Substitutions in a nanobody modelled against a DUF3977 family protein

A methionine on one strand of the target, a DUF3977 family protein, lies amid the nonpolar and charged side chains of the site examined here. The binder is a nanobody (VHH) of 123 residues. All structures and binding outcomes below come from prediction, and none has been measured.

Target sequence: MKKIYAEIGFGNDTFLSTEIEEDDNEYRMAKFMIPKKIKGIYFRFWIFKRVVILSSEKGLVFQRKDRNKLKILFGIQGTNDINN

Starting nanobody sequence: EVQLVESGGGLVKPGGSLRLSCAASGFTFSNYNMAWFRQAPGKEREFVSAIFTDGTTAYARSVKGRFTISRDNAKNSLYLQMNSLRAEDTAVYYCAAAGPTAQYVFRSDMKYWGQGTLVTVSS

Backbone model:
Amino acid sequence: MKKIYAEIGFGNDTFLSTEIEEDDNEYRMAKFMIPKKIKGIYFRFWIFKRVVILSSEKGLVFQRKDRNKLKILFGIQGTNDINN
Amino acid sequence: EVQLVESGGGLVKPGGSLRLSCAASGFTFSNYNMAWFRQAPGKEREFVSAIFTDGTTAYARSVKGRFTISRDNAKNSLYLQMNSLRAEDTAVYYCAAAGPTAQYVFRSDMKYWGQGTLVTVSS
Repeated sequence: MKKIYAEIGFGNDTFLSTEIEEDDNEYRMAKFMIPKKIKGIYFRFWIFKRVVILSSEKGLVFQRKDRNKLKILFGIQGTNDINN
Repeated sequence: EVQLVESGGGLVKPGGSLRLSCAASGFTFSNYNMAWFRQAPGKEREFVSAIFTDGTTAYARSVKGRFTISRDNAKNSLYLQMNSLRAEDTAVYYCAAAGPTAQYVFRSDMKYWGQGTLVTVSS
């Protein structure tokens, strides 16, 4: 089962990007790939060491990071592995 | 017979650069998504970078900004430019090809594999 995070915005080096995860492996591609099975949408703001996520699936989520970054993203999350 | 033959591995000091090449034969190269994987001793083979048939590139988080993948369809060749090398980049690097309909470039999506070329980054 592959987890898909298709993102638009600033902070991923490209305006359109998709992170794809399978088990403990991940990569990011400079392309917007909508998941086949959509689970939710989100806005993700990473300002300095703080991350705020507004998620349709999980509501408001706060995180702390050990790195300073600036990310301002809209994303669609889902999966692409129906019969595996 | 499909063959993927890697070259360009060697010993390099931290901060150095190295360029890997992969010569492909036995299939229509321009129809395949191509990838580099690496395997350090005692670890699983991990994704490094890929280039899709449409030119889209993908990178593992650990190499993004330091490594650049490219392909030359006229020469049936795949390349990996590795800059700012670190000790943790030490591994056997493998060229791999996913089939024409593959959407993904994880290890399980690869149809053909090369024998690998050793890259050692050591002070």

Numbering is sequential along each chain and follows no antibody scheme. In the starting model, binder Thr57 and Tyr59 in CDR2 form backbone hydrogen bonds with target Ala30 and Arg28, on either side of that methionine, Met29. Binder Phe52 and Ala58 rest against Met29 itself, while Tyr104 and Phe106 in CDR3 cover a patch around target Lys2 and Ile20. Binder Asp54, Arg61 and Lys64 form salt bridges with target Lys31, Glu19 and Asp13, respectively. Each mutant is made from, and compared with, the best design so far.

The prediction for p.Ala58Gly in CDR2 is a probable gain in affinity. Alanine lies against target Tyr27 and Met29, whereas glycine only grazes Arg28 and Met29. The binder shifts, bringing its Phe47 onto target Met29 and its Phe52 onto Lys31 and Met33, although its Tyr104 leaves target Lys2 and Ile20. Removing the methyl group may let the surrounding surface settle more favorably. Gly58 is carried forward.

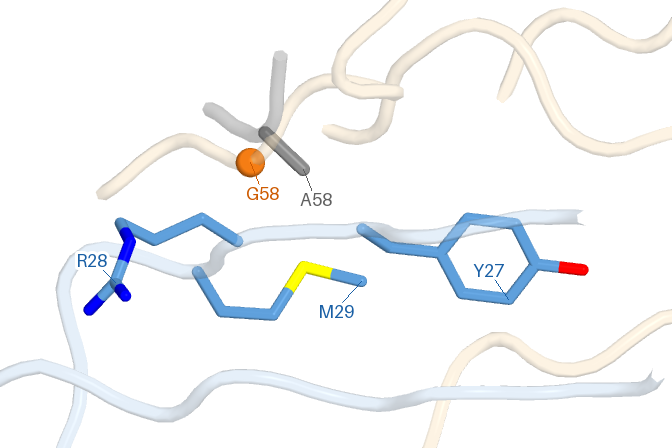
The p.Ala58Gly substitution, with the old side chain in gray, the new residue in orange and target Tyr27, Arg28 and Met29 in blue. Here and below, any dashes link polar atoms that lie close in one sampled model; the discussion ignores those that don't recur across predictions.

With p.Thr57Ser in place, the binder is predicted to match the best design so far. Both CDR2 residues make the same hydrogen bond to target Ala30. That bond joins main-chain atoms, which probably explains why trimming the side chain matters little. The mutant is not kept.

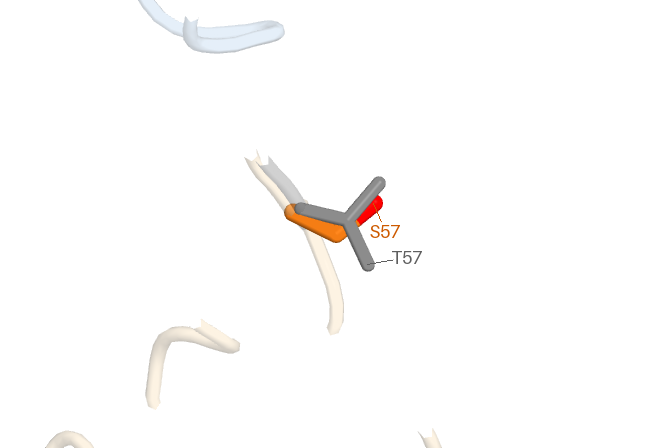
Close-up of p.Thr57Ser in the binder.

The binder is next altered by p.Thr57Ser/p.Gly99Asp/p.Val105Pro, and its modelled grip on the target tightens. Ser57 keeps the bond to target Ala30. In CDR3, position 99 has no stable contact before or after, and proline takes over from valine against target Met29. Neighboring binder Tyr104 gains packing against target Ile4 and Ile20 and a hydrogen bond to the Met33 backbone. Proline may stiffen the loop in a useful shape, but its contribution is not isolated here. All three substitutions are carried forward.

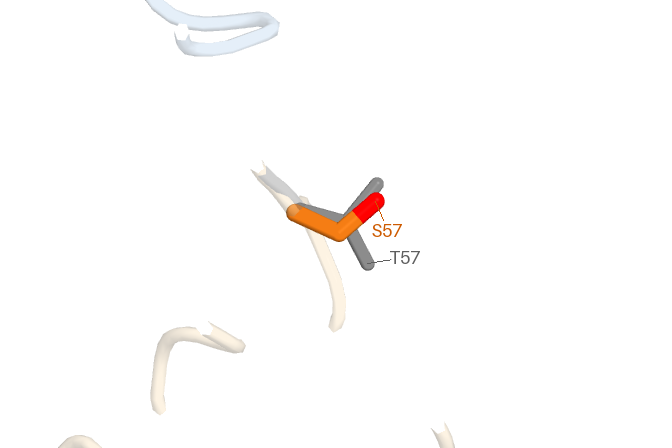
Close-up of p.Thr57Ser within the triple mutant.

For p.Ser57Thr/p.Gly58Ala/p.Gln103Glu, predicted binding is sharply down. Ala58 meets target Met29, but the backbone bonds from binder positions 57, 59 and 61 to target Ala30, Arg28 and Glu26 disappear. In CDR3, Glu103 only skims the target near Met33, as glutamine does, while binder Glu44 approaches the like-charged target Asp23. Disrupted backbone pairing is a plausible cause, though no single substitution can be blamed. The mutant is set aside.

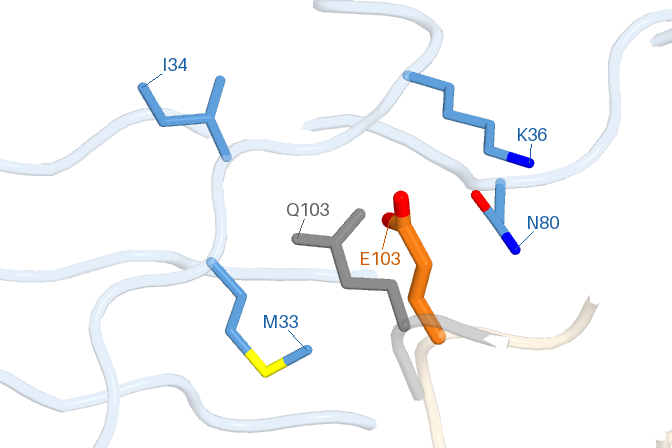
The p.Gln103Glu substitution with target Met33, Ile34, Lys36 and Asn80.

The p.Phe52Trp/p.Thr56Val/p.Asp109Tyr mutant is computed to bind far less strongly than the best design so far. Beforehand, Phe52 in CDR2 lies against target Met29, Lys31 and Met33, Thr56 brushes Ala30 and Lys31, and Asp109 in CDR3 has no lasting contact. The mutant cannot be placed reliably on the target, so no new contacts explain the loss, and it is dropped.

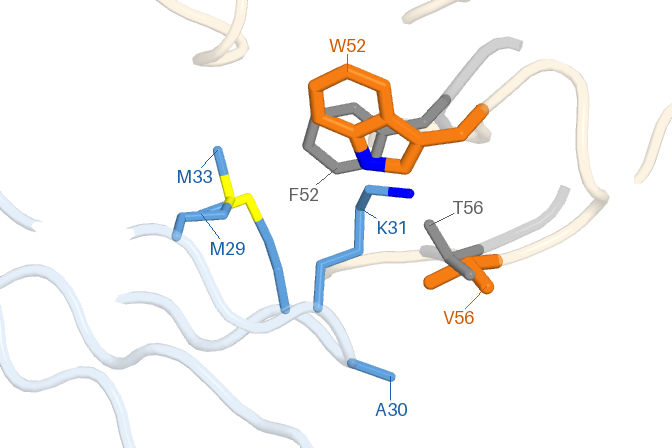
The p.Phe52Trp/p.Thr56Val substitutions with target Met29, Ala30, Lys31 and Met33.

The affinity of the p.Tyr104Leu mutant is estimated to be lower than that of the best design so far. Leucine preserves this CDR3 position's packing against target Ile4, Ile20 and Met33. It gives up the contact with target Asn80 and the hydrogen bonds to the backbone of Met33 and Ile34, suggesting that nonpolar bulk supplies only part of what tyrosine offers. Tyr104 stays.

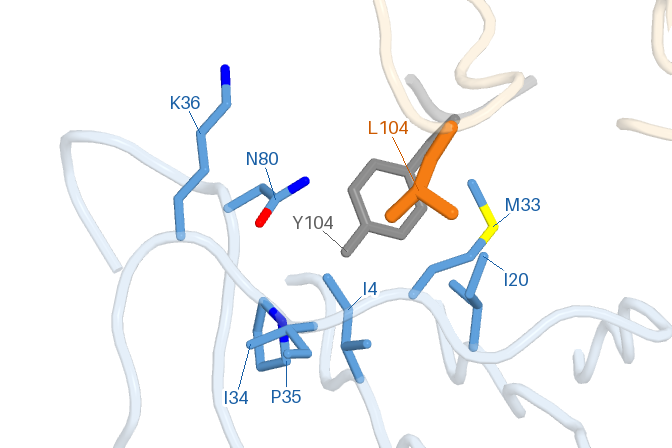
The p.Tyr104Leu substitution with target residues including Ile4, Ile20, Met33, Ile34 and Asn80.

The prediction for p.Thr56Val/p.Ser57Thr/p.Gly58Ala, all in CDR2, is a probable large loss in affinity. Val56 gains packing against target Lys31 and Ala58 against Met29, yet the backbone bonds to target Ala30, Arg28 and Glu26 again vanish. Both mutants with this pattern share Thr57 and Ala58. The starting design bonds to Ala30 and Arg28 with that same pair, so its effect may depend on the rest of the binder. The mutant is not kept.

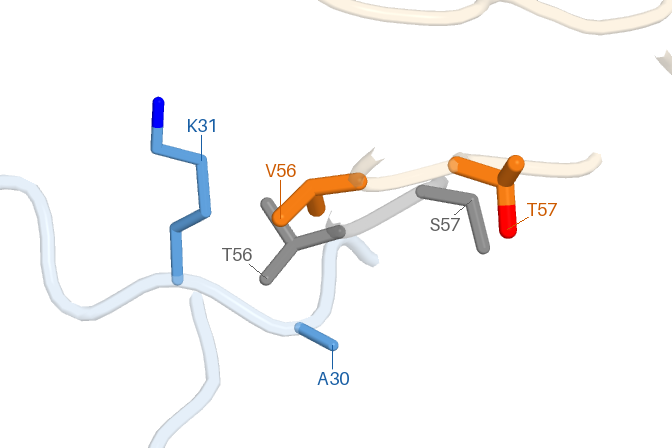
The p.Thr56Val/p.Ser57Thr substitutions with target Ala30 and Lys31.

With p.Asp54Trp in CDR2, the binder is predicted to fall far short of the best design so far. Aspartate forms a salt bridge with target Lys31, which the bulky, uncharged tryptophan hardly contacts. Binder Phe47 also leaves target Met29. New salt bridges from binder Arg61 and Arg107 to target Glu19 and Asp23 apparently do not compensate, and Asp54 is retained.

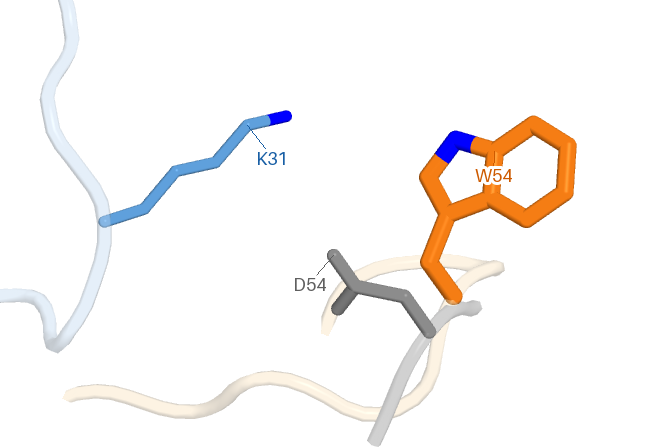
The p.Asp54Trp substitution with target Lys31.

When the binder is altered by p.Ser108Glu, its modelled hold on the target strengthens. Serine at this CDR3 position has no stable partner, whereas the longer, negatively charged glutamate reaches target Lys2. The resulting salt bridge is the likely source of the gain, since it comes without the loss of other contacts. Glu108 is carried forward.

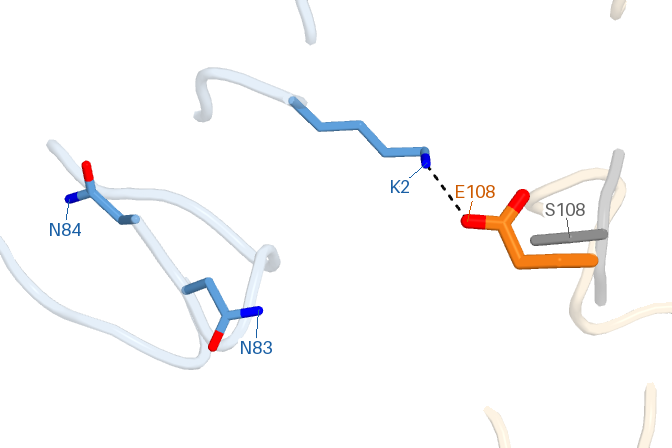
The p.Ser108Glu substitution with target Lys2, Asn83 and Asn84.

For p.Gly58Asp, computed binding is steeply down. Glycine sits lightly against target Arg28 and Met29, and the aspartate mutant has no dependable binding arrangement. A charged side chain may be hard to accommodate so close to the paired backbones, although there are no new contacts to confirm this. Gly58 stays.

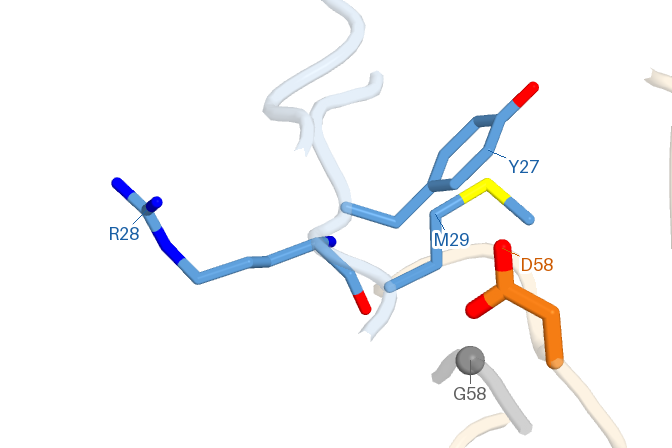
The p.Gly58Asp substitution with target Tyr27, Arg28 and Met29.

The p.Pro105Ala mutant is expected to bind much less strongly than the best design so far. Proline rests against target Met29, whereas alanine makes no persistent contact, and binder Tyr104 loses its packing against target Ile4. The proline ring may therefore both cover the methionine and position its CDR3 neighbor. Pro105 is retained.

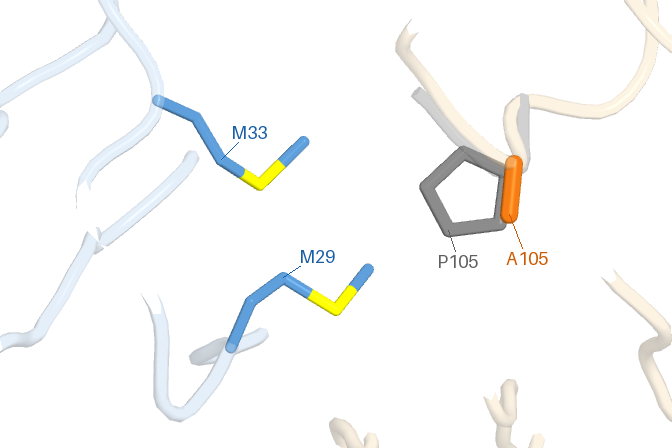
The p.Pro105Ala substitution with target Met29 and Met33.

The affinity of the p.Tyr104Asp mutant is estimated to be far below that of the best design so far. Aspartate still contacts target Met33 and hydrogen bonds to Asn80, but it loses Ile4, Ile20 and the bonds to the target backbone. Leucine, which keeps the nonpolar packing, incurs a smaller predicted loss, suggesting that a short, charged side chain is particularly ill suited to this patch. Tyr104 stays.

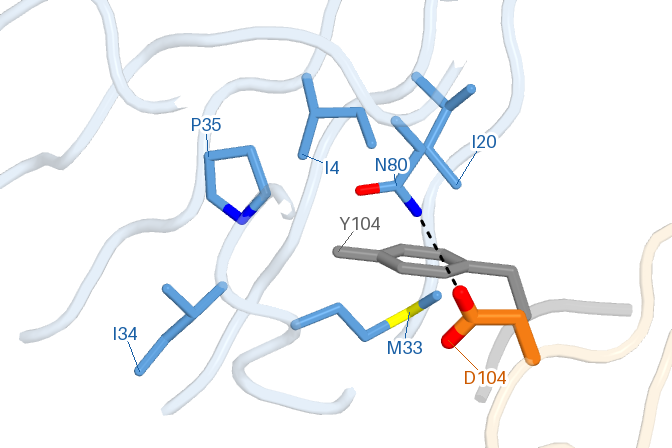
The p.Tyr104Asp substitution with target residues including Ile4, Ile20, Met33 and Asn80.

The prediction for p.Gly58Met is a probable large drop in affinity. In place of glycine's light contact with target Arg28 and Met29, no credible docked arrangement emerges. Because nonpolar methionine fares as poorly as aspartate, and even alanine trails glycine, lack of room is a likelier explanation than charge alone. The mutant is discarded.

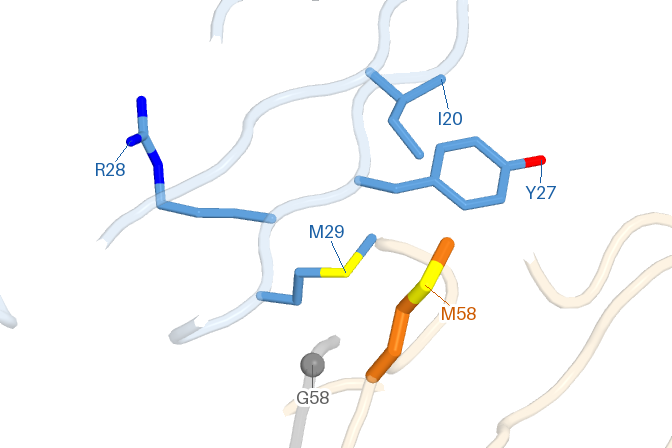
The p.Gly58Met substitution with target Ile20, Tyr27, Arg28 and Met29.

With p.Ser57Thr alone, the binder is predicted to perform on a par with the best design so far. The backbone bond to target Ala30 persists. This tolerance points to Ala58, alone or in combination, as the likelier source of the disruption in the earlier mutants that restore both residues. Ser57 remains in place.

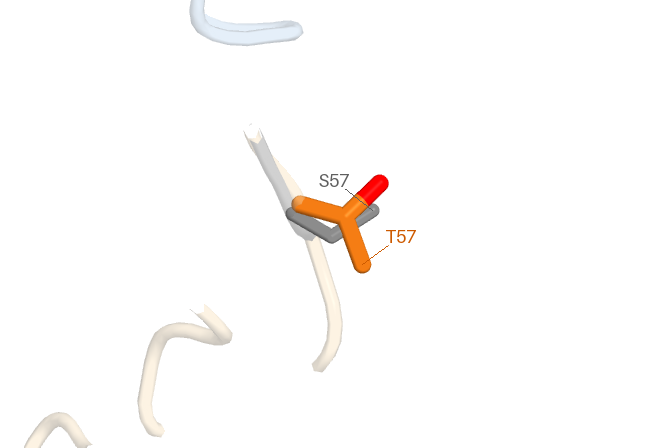
Close-up of p.Ser57Thr in the binder.

The binder is altered by p.Phe52Gln/p.Gly58Tyr/p.Glu108Tyr, and its modelled grip loosens greatly. These substitutions remove the aromatic ring lying against target Met29, Lys31 and Met33, introduce bulk at binder position 58, and take away the charge that pairs with target Lys2. Any of them could contribute, and the complex is too uncertain to tell them apart. None is kept.

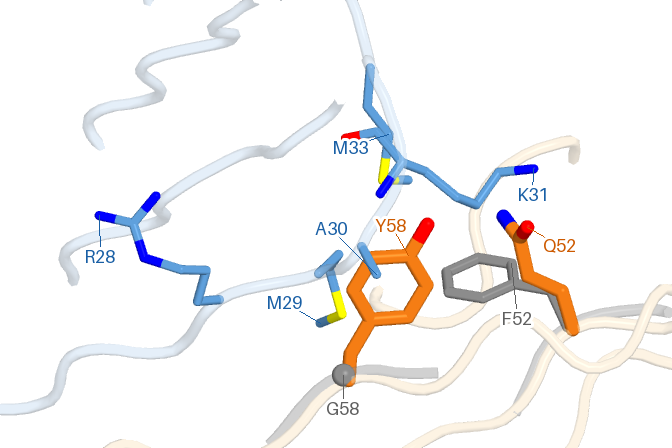
The p.Phe52Gln/p.Gly58Tyr substitutions, laid onto the earlier design's pose, with target Arg28, Met29, Ala30, Lys31 and Met33.

For p.Tyr59Arg in CDR2, predicted binding is essentially flat. Arginine keeps the backbone hydrogen bond to target Arg28 while bringing a like charge near it. As at binder position 57, the main chain seems to matter more than the side chain, and any repulsion has little net effect. Tyr59 is retained.

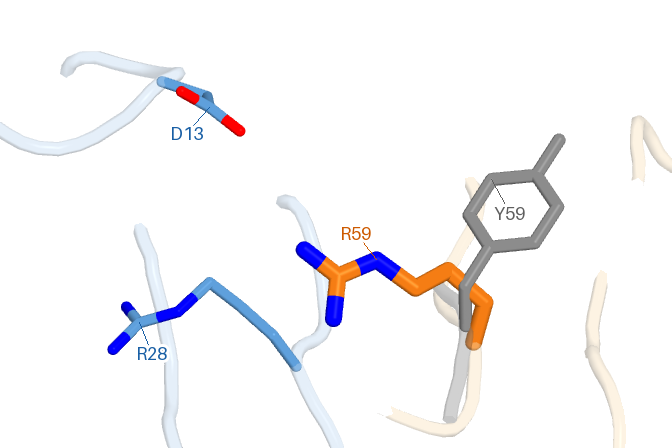
The p.Tyr59Arg substitution with target Asp13 and Arg28.

The p.Thr56Val/p.Ser57Ile/p.Gln103Lys mutant is computed to bind about as strongly as the best design so far. Val56 settles against target Lys31, Ile57 keeps the backbone bond to Ala30, and Lys103 only grazes Met33. Binder Phe47 loses target Met29 and binder Phe52 loses Lys31, so gains and losses in packing may roughly cancel. The mutant is not adopted.

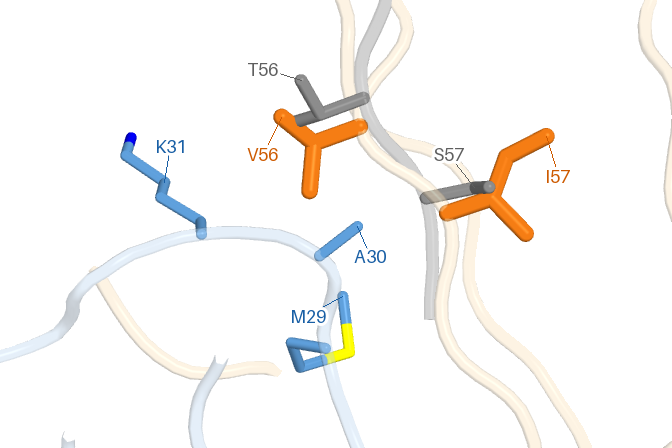
The p.Thr56Val/p.Ser57Ile substitutions with target Met29, Ala30 and Lys31.

The affinity of the p.Gly58Leu/p.Tyr104Phe/p.Phe106Val mutant is estimated to be much lower than that of the best design so far. Position 104 loses its hydroxyl group, and position 106 loses the ring that contacts target Lys2, Ile20, Tyr27 and Asn80. No trustworthy placement results, as with other residues larger than alanine at binder position 58, but the CDR3 substitutions may also contribute. The mutant is set aside.

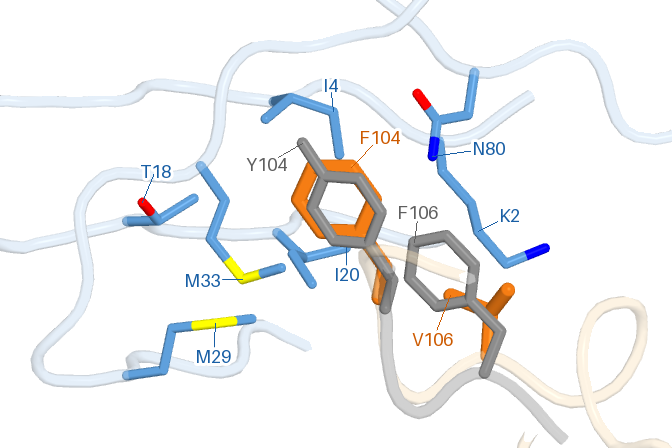
The p.Tyr104Phe/p.Phe106Val substitutions with target residues including Lys2, Ile4, Ile20, Met33 and Asn80.

The prediction for p.Phe106Asn in CDR3 is a probable loss in affinity. Asparagine offers a hydrogen bond to target Lys2 in exchange for phenylalanine's packing across Lys2, Ile20, Tyr27 and Asn80. The small polar contact apparently cannot replace the surface covered by the ring. Phe106 stays.

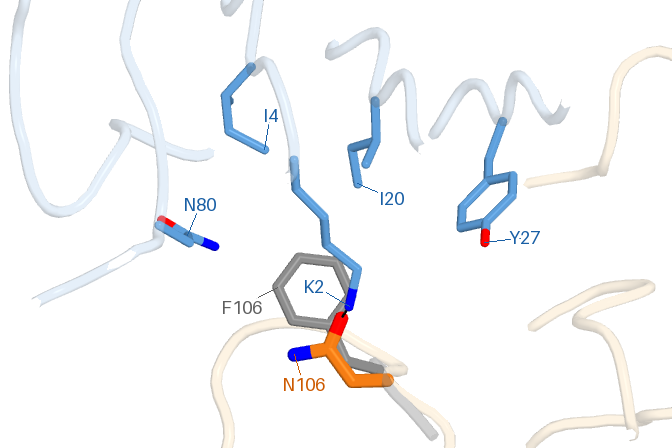
The p.Phe106Asn substitution with target Lys2, Ile4, Ile20, Tyr27 and Asn80.

The best design overall carries p.Thr57Ser/p.Ala58Gly/p.Gly99Asp/p.Val105Pro/p.Ser108Glu. It is predicted to bind far better than the starting nanobody, with moderate confidence in the modelled interface.

Final nanobody sequence: EVQLVESGGGLVKPGGSLRLSCAASGFTFSNYNMAWFRQAPGKEREFVSAIFTDGTSGYARSVKGRFTISRDNAKNSLYLQMNSLRAEDTAVYYCAAADPTAQYPFREDMKYWGQGTLVTVSS

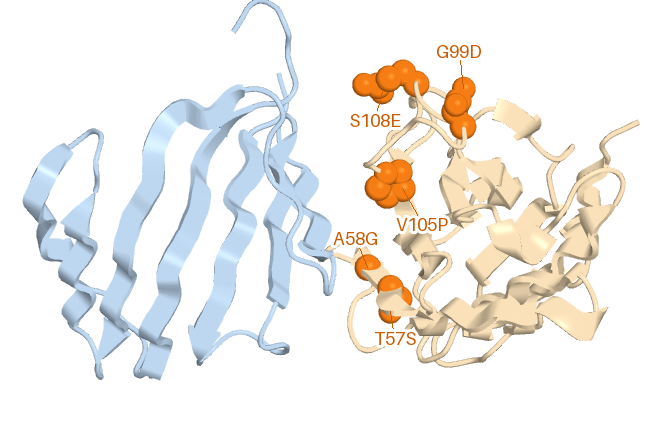
The whole final complex, with the target in pale blue, the binder in pale orange and side chains that differ from the start as orange spheres.

Against this target, the predictions favor a binder whose backbone at positions 57, 59 and 61 pairs with target Ala30, Arg28 and Glu26. Side chains along this stretch have some freedom, with serine, threonine or isoleucine tolerated at 57 and tyrosine or arginine at 59, but position 58 favors glycine. Binder Phe47, Phe52 and Pro105 gather around target Met29, although only the proline is tested on its own.

In CDR3, the predictions favor tyrosine at 104, which combines packing on target Ile4, Ile20 and Met33 with hydrogen bonds to the target backbone, and phenylalanine at 106, against target Ile20 and Tyr27. They also favor acidic residues at binder positions 54 and 108, facing target Lys31 and Lys2. They weigh against adding a side chain at 58, reducing Pro105 to alanine, replacing the rings at 104 and 106 with smaller side chains, and trading the charge at 54 for bulk.